# Side-chain swaps in a minibinder for a GCN5-related N-acetyltransferase

The target was a GCN5-related N-acetyltransferase from Actinomycetes.

Target sequence: MADRARLLSRYRELVLDELPRQARAEGWVVTADHCFGRIVLDHAVQARWYDVLDRRRSPAFAQLDDDRLAAAVALAERIAAEGDPLLRELDAQSLAWRGKRAGGRARPA

Starting minibinder: PSLIARVARDDELLFEMIVRLINKFLDKGLSPKIEEELINIVMEYIKQDAEIDAKGISREEVRKMIREIFSHLKSGVITVSKDQFVSYPLSLAQ

In silico complex, binder last:
Amino acid sequence: MADRARLLSRYRELVLDELPRQARAEGWVVTADHCFGRIVLDHAVQARWYDVLDRRRSPAFAQLDDDRLAAAVALAERIAAEGDPLLRELDAQSLAWRGKRAGGRARPA
Amino acid sequence: PSLIARVARDDELLFEMIVRLINKFLDKGLSPKIEEELINIVMEYIKQDAEIDAKGISREEVRKMIREIFSHLKSGVITVSKDQFVSYPLSLAQ
């Protein structure tokens, strides 16, 4: 069982700082921290996150139970390691949960 | 409702990101150049946002929101902790 305090800290490091910084440096499909938050939270709850979490209780990631929080951190670490190809796939699914298409972004071969 | 209320109500992650961005300039202040750069960045963030429709949001609405957030940070109504937690009264989202 991962320590919850460490997981919360790691989430902040990745989502608020490391991923946006790496994304800007490398020109990834999204670069803003709120976009990484959307993607990681959606996948942690397997849906549009604010249909599952209380979006009025800040911060949203602190509402995840330990298992979902660990999964969110693991996914953020995978994005850091694998980069834009994985991110494009995850972004497309996140948008799909909102009824939006990843307008050719994930589709072009 | 005002843009600050719409953003705070409809996309907590976006609102918190904008607050953290503006917070970086509290010591320097909002020179015209800094303010224009912040407007450009915030417009781009809103345009990319999955929850808020950017259609019809003007640069002047964004400028007003930036100035309001800056004022609230200066007065302590909005705060950003060392752990990057953004705290603000629920009345801002109404």

Every structure and binding outcome here came from a prediction, and none was measured.

## The binder's first helix, central loop and second strand

The first step swapped binder arginine 9 to lysine, and predicted binding was far worse than that of the starting design, which remained the running best. Arg9, in the first helix, had only grazed the target's Arg55, yet the lysine variant could not be placed reliably on the target. So slight a contact did not explain the loss.

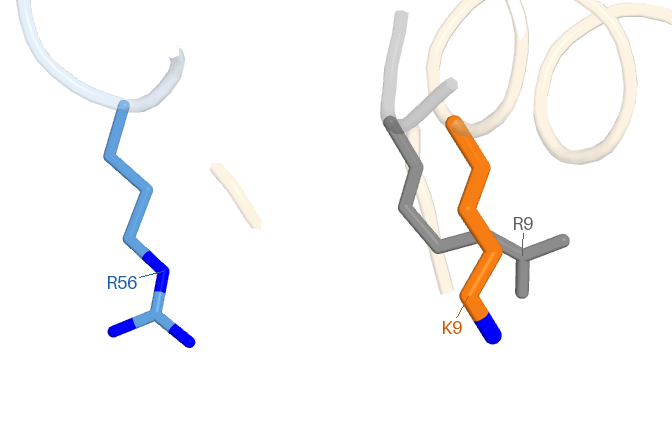
Arginine 9 to lysine near target Arg56, with the old side chain gray, the new one orange and target residues blue. Here and below, any dashes link polar atoms that lie close in one sampled model; the text follows the consensus of the predictions, so the two can differ.

Changing glutamate 51 to lysine was predicted to lower affinity sharply. From the binder's central loop, Glu51 had formed salt bridges with target Arg48 and Arg98 and rested against Tyr50 and Arg98. The variant had no dependable binding pose, probably because a positive side chain now faced positive arginines.

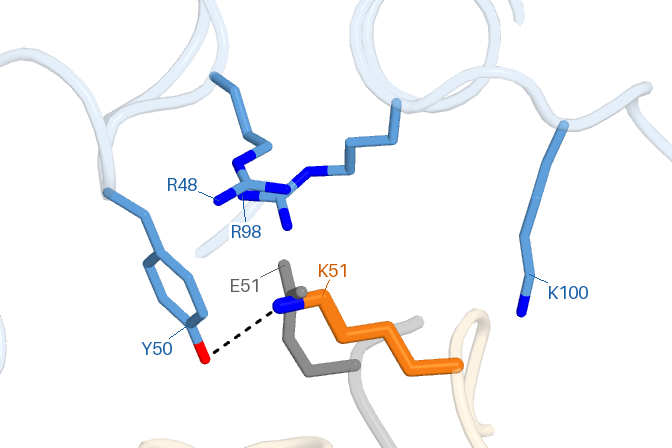
Glutamate 51 to lysine, with target Arg48, Tyr50, Arg98 and Lys100.

Swapping phenylalanine 85 to aspartate made the design bind far better in the model, and it became the running best. On the binder's second strand, Phe85 had leaned against target Pro59, whereas Asp85 formed a salt bridge with target Arg12. A charge pair seemed to suit this spot better than the ring's nonpolar contact.

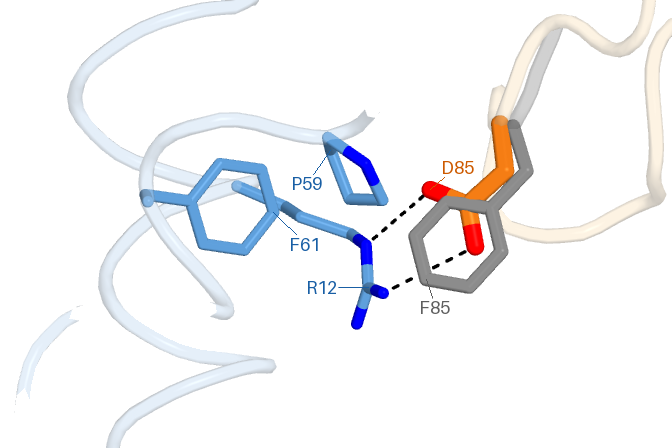
Phenylalanine 85 to aspartate, with target Arg12, Pro59 and Phe61.

## Along the second helix

Glutamate 16 to valine was a predicted setback. Binder Glu16 had hydrogen-bonded to target Ser58, which valine only brushed, although binder Glu12 picked up a bond to that serine. Valine's side chain cannot hydrogen-bond and is less at home in a helix, and either property may have mattered.

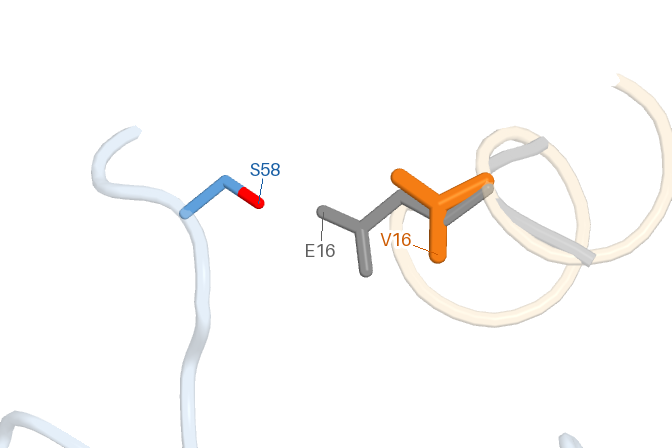
Glutamate 16 to valine beside target Ser58.

When introduced into the running best, leucine 13 to serine severely impaired predicted binding. Leu13 had nestled among the target's His34, Gly37, Leu41 and Trp49, and the serine variant yielded no trustworthy complex. This particular design may have depended on that packing, or on leucine's stronger preference for a helix.

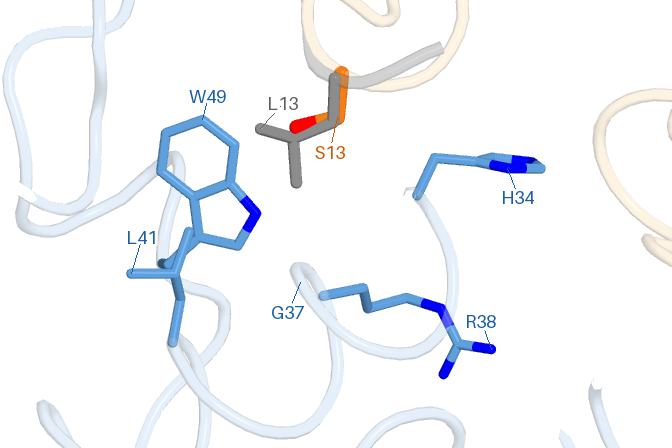
Leucine 13 to serine, overlaid on the earlier design's pose, with target His34, Gly37, Arg38, Leu41 and Trp49.

After glutamate 16 to arginine, computed binding was far worse than that of the running best. Both side chains hydrogen-bonded to target Ser58, so that bond did not account for the difference. Charge offered a possible reading: near an arginine-rich target loop, negative glutamate fared best, neutral valine worse and positive arginine far worse.

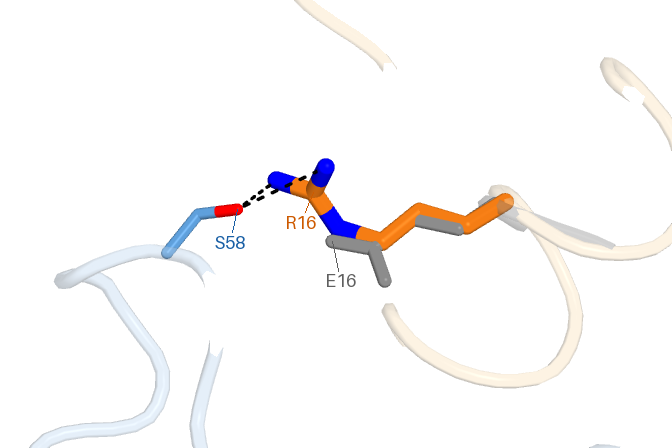
Glutamate 16 to arginine beside target Ser58.

## Around the central loop

A variant combining alanine 50 to leucine with glutamine 84 to tyrosine had much lower predicted affinity. Binder Ala50 had touched target Arg38 and made a backbone hydrogen bond to Lys100. Leucine contacted target Arg38, Leu95, Arg98 and Lys100 but lacked that bond, while binder position 84 hardly reached target Leu16 either way.

Binder Asp11 gained a hydrogen bond to target Tyr50, but Asp49 lost its bond to target His34 and Glu51 its packing against target Arg98. The added bulk may have displaced the loop, though neither swap was tested alone.

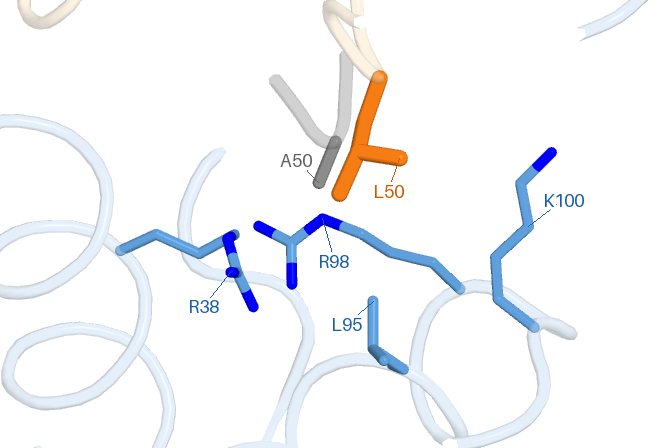
Alanine 50 to leucine, with target Arg38, Leu95, Arg98 and Lys100.

Together, leucine 14 to arginine and aspartate 49 to alanine made the design bind far worse in the prediction. Both original residues had pressed against target His34, with Asp49 also hydrogen-bonding to it. No convincing pose emerged, perhaps because the histidine's surroundings were disturbed, but the two swaps' effects could not be separated.

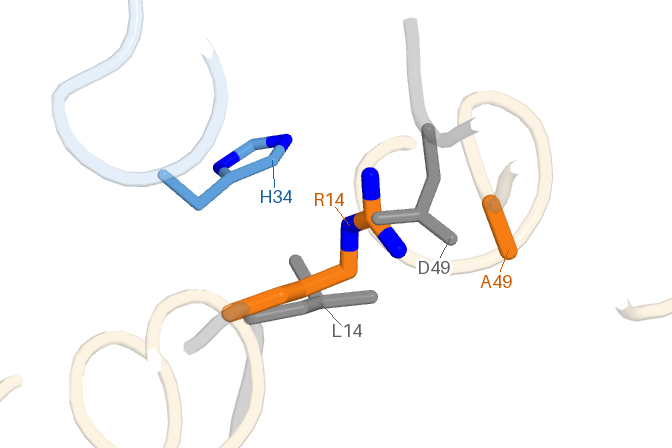
Leucine 14 to arginine and aspartate 49 to alanine around target His34.

Glutamate 51 to lysine, now in the design carrying Asp85, was again a large predicted setback. Glutamate's salt bridges to target Arg48 and Arg98 gave way to an uncertain placement. Having Asp85 apparently could not offset the charge reversal.

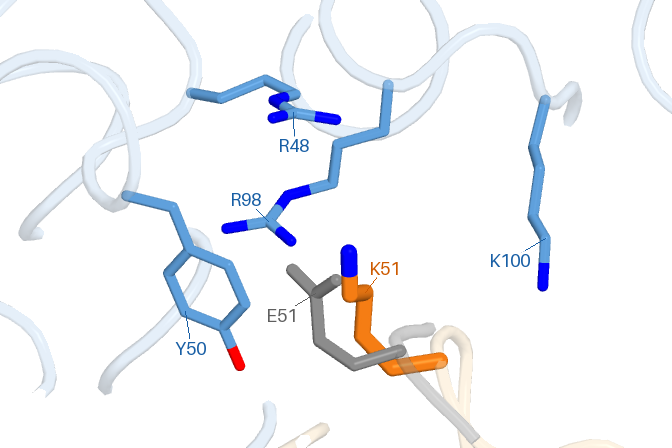
Glutamate 51 to lysine among target Arg48, Tyr50, Arg98 and Lys100.

Introducing glutamate 51 to arginine also greatly impaired modelled binding. As with lysine, no reliable complex replaced the salt-bridged one. That both basic residues fared so poorly suggested that the target's Arg48 and Arg98 favored a negative partner.

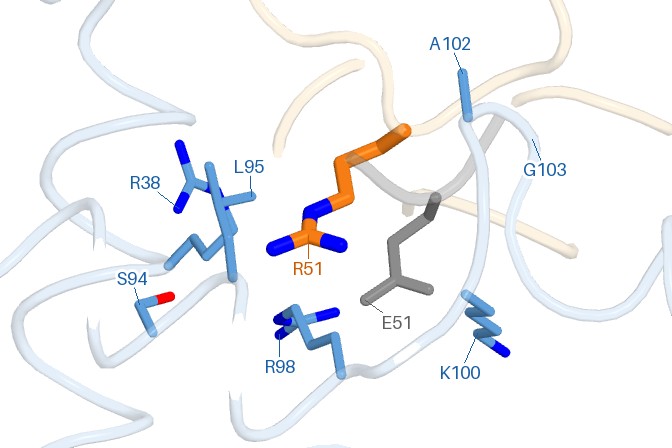
Glutamate 51 to arginine, with target residues including Arg38, Leu95, Arg98 and Lys100.

## The second helix and the loop together

With glutamate 12 to proline, predicted binding was better than that of the running best, and the swap was carried forward. Glu12 had made a backbone hydrogen bond to target Tyr50. Pro12 instead lay against target Arg55, while binder Asp10 took over the Tyr50 bond and binder Tyr45 lost its packing against target His34. Proline often suits the beginning of a helix, and it may have steadied this end of the second one.

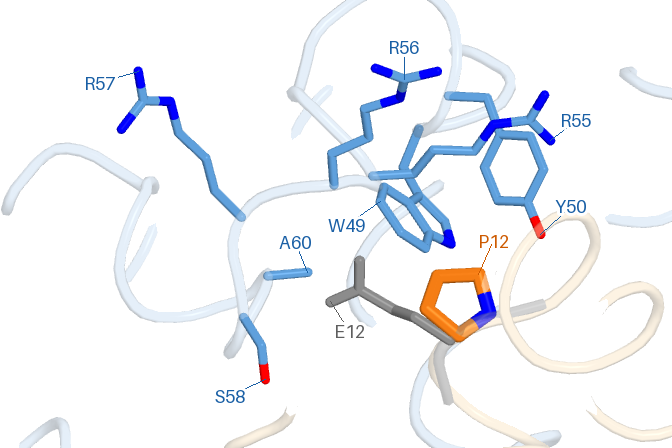
Glutamate 12 to proline, with target residues including Trp49, Tyr50, Arg55 and Ser58.

The pairing of methionine 17 to serine and aspartate 49 to serine was predicted to enhance affinity, and both joined the running best. Met17 had stretched across target Ala32, Asp33 and His34. Ser17 kept the His34 contact and hydrogen-bonded to Asp33, while Ser49 gave up aspartate's bond to His34 and only skimmed it.

Binder Leu13 also gained contact with target Arg38, and binder Gln48 with target Cys35. Smaller side chains may have let the surfaces settle closer, but the gain belonged to the pair.

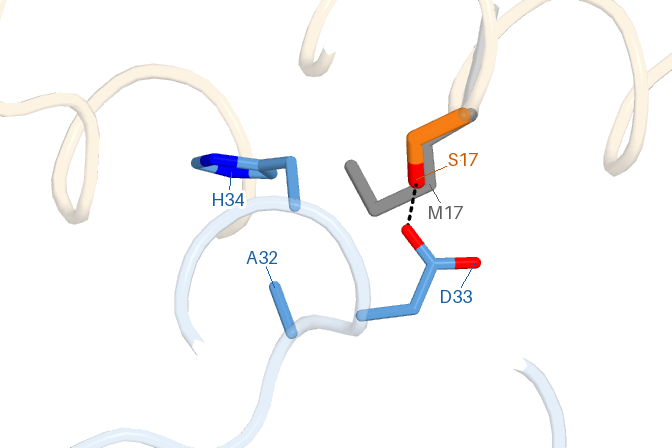
Methionine 17 to serine, with target Ala32, Asp33 and His34.

Proline 12 to tryptophan plus alanine 50 to aspartate made the design bind far worse in the model. Trp12 traded the contact with target Arg55 for hydrogen bonds to Tyr50 and Ser58. Asp50 kept alanine's contacts and added salt bridges to target Arg38, Lys100 and Arg105.

However, binder Leu13 lost its packing against target Arg38, as did binder Glu51 against target Tyr50 and Arg98. A poorer fit, or the loss of proline's rigidity, may have outweighed the new bonds. Neither swap could be blamed individually.

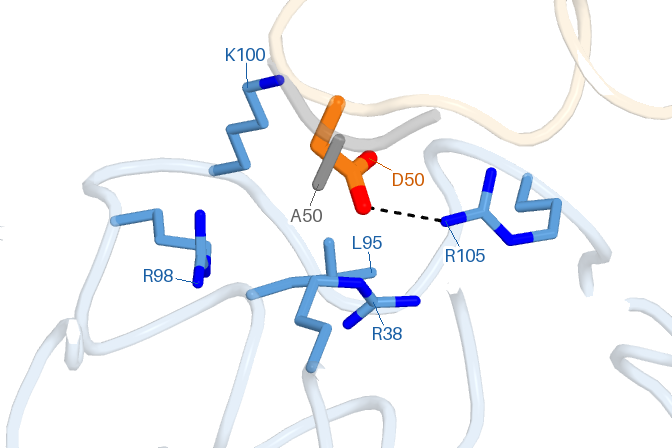
Alanine 50 to aspartate, with target Arg38, Leu95, Arg98, Lys100 and Arg105.

## The strand beside target Ser58

Valine 86 to leucine was a roughly neutral change in predicted binding and was not kept. Val86 had made a backbone hydrogen bond to target Ser58, which leucine scarcely touched, and binder Glu51 lost its packing against target Arg98. Neither contact appeared decisive.

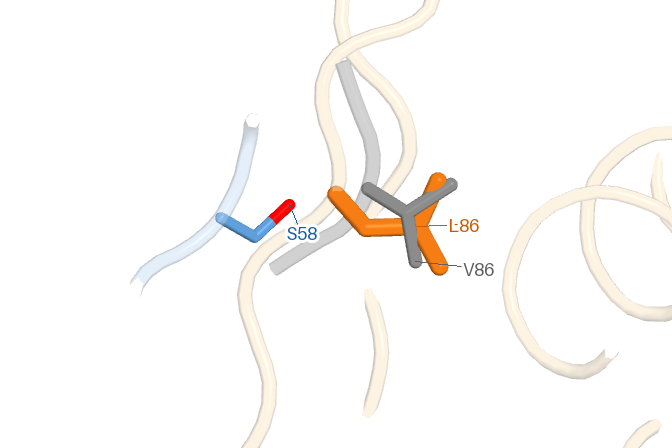
Valine 86 to leucine beside target Ser58.

## The helices facing target His34 and Tyr50

When introduced into this binder, leucine 13 to glutamate had little effect on predicted binding, so leucine stayed. Leu13 had contacted target His34, Gly37, Arg38, Leu41 and Trp49. Glu13 sat against Trp49 and Tyr50, with a backbone hydrogen bond to the latter.

Binder Asp10 moved its backbone bond from target Tyr50 to Arg55, and binder Asp11 and Pro12 engaged Tyr50. These contacts may have offset lost packing here and at binder Arg20 and Glu51. The costly serine swap had been made in an earlier design, so tolerance at position 13 possibly depended on its neighbors.

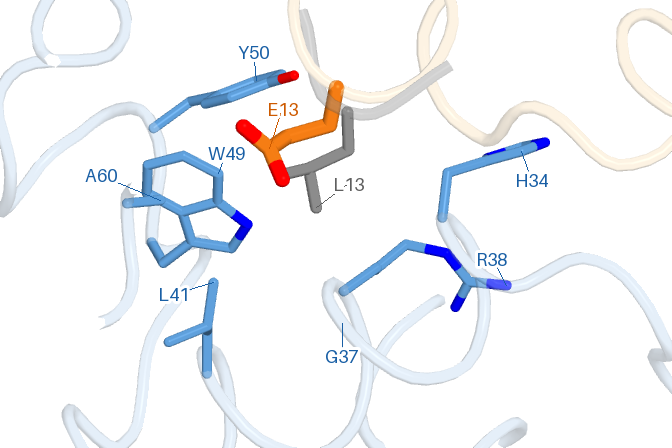
Leucine 13 to glutamate, with target residues including His34, Leu41, Trp49 and Tyr50.

Predicted binding after aspartate 10 to glutamate was on par with that of the running best, which stayed unchanged. Both residues bonded to target Tyr50 through the backbone, which probably made the longer side chain unimportant.

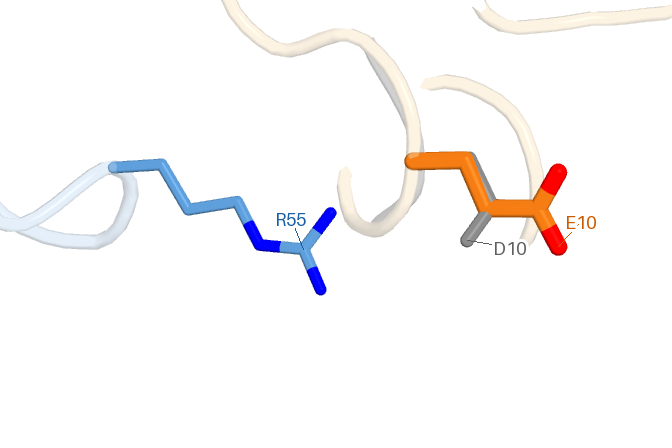
Aspartate 10 to glutamate near target Arg55.

Leucine 13 to alanine with leucine 14 to threonine was predicted to roughly preserve affinity and was not carried forward. Ala13 exchanged leucine's broad packing for a backbone bond to target Tyr50, while Thr14 stayed against target His34 and added a hydrogen bond. Binder Asp10 and Asp11 rearranged much as they had with Glu13, perhaps again compensating for lost packing, including at binder Arg20 and Glu51.

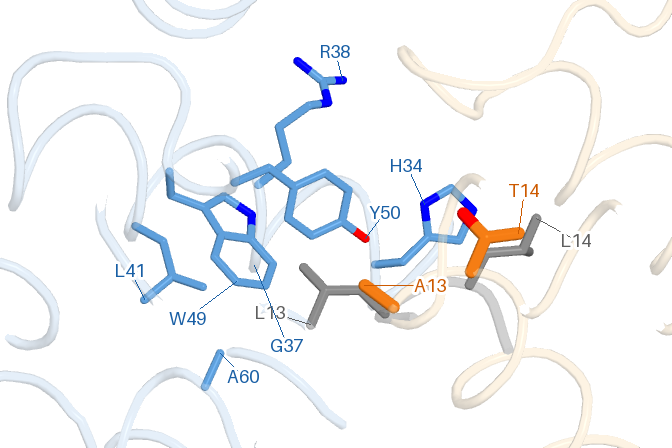
Leucine 13 to alanine and leucine 14 to threonine, with target residues including His34, Trp49 and Tyr50.

Serine 17 to alanine left the design binding about the same in the model, and serine stayed. Alanine lost the hydrogen bond to target Asp33 and only grazed His34, while binder Tyr45 regained packing against that histidine and binder Asp10 gained a backbone bond to target Arg55. Serine's hydroxyl therefore seemed dispensable.

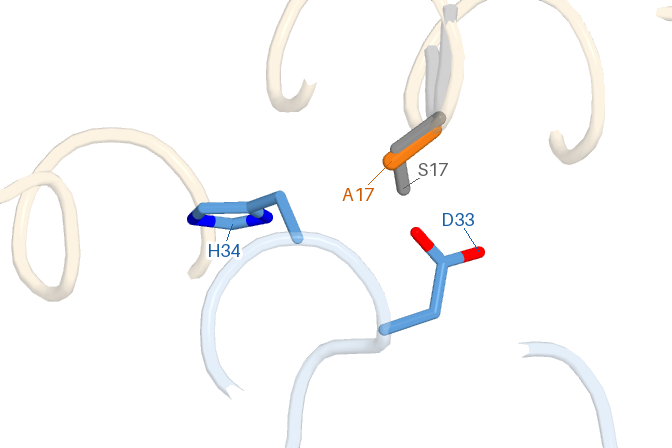
Serine 17 to alanine, with target Asp33 and His34.

## The whole interface

The best design in the series carried Pro12, Ser17, Ser49 and Asp85. Its interface was modelled with confidence, and its predicted binding was far better than that of the start.

Final sequence: PSLIARVARDDPLLFESIVRLINKFLDKGLSPKIEEELINIVMEYIKQSAEIDAKGISREEVRKMIREIFSHLKSGVITVSKDQDVSYPLSLAQ

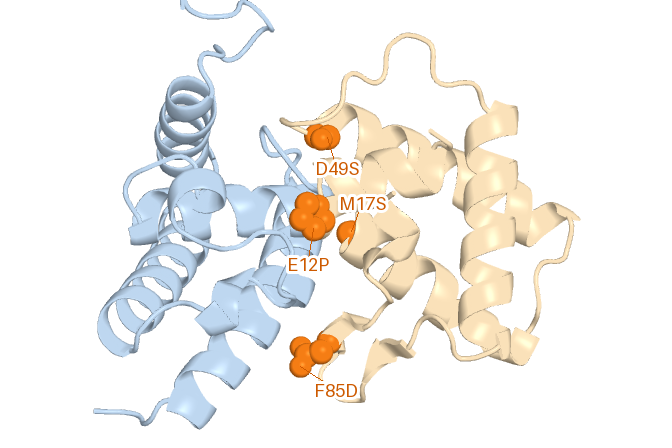
The final complex, with the target pale blue, the binder pale orange and side chains that differ from the start as orange spheres.

The predictions favored acidic side chains at particular sites: Glu51 facing target Arg48 and Arg98, Asp85 facing target Arg12, and Glu16 beside target Ser58. They also favored proline at binder position 12 and the serine pair at 17 and 49, with alanine serving about as well at 17. Binder Leu13 and Leu14 supplied packing around target His34, although later variants with extra contacts to target Tyr50 tolerated replacements.

The swaps to avoid were basic residues at binder positions 16 and 51, valine at 16, lysine at 9 and, at least in the earlier design, serine at 13. Arginine at 14, tryptophan at 12 and larger residues at 50 appeared only in pairs that fared badly, so they warranted caution. Even on this arginine-rich surface, extra salt bridges did not guarantee better predicted binding.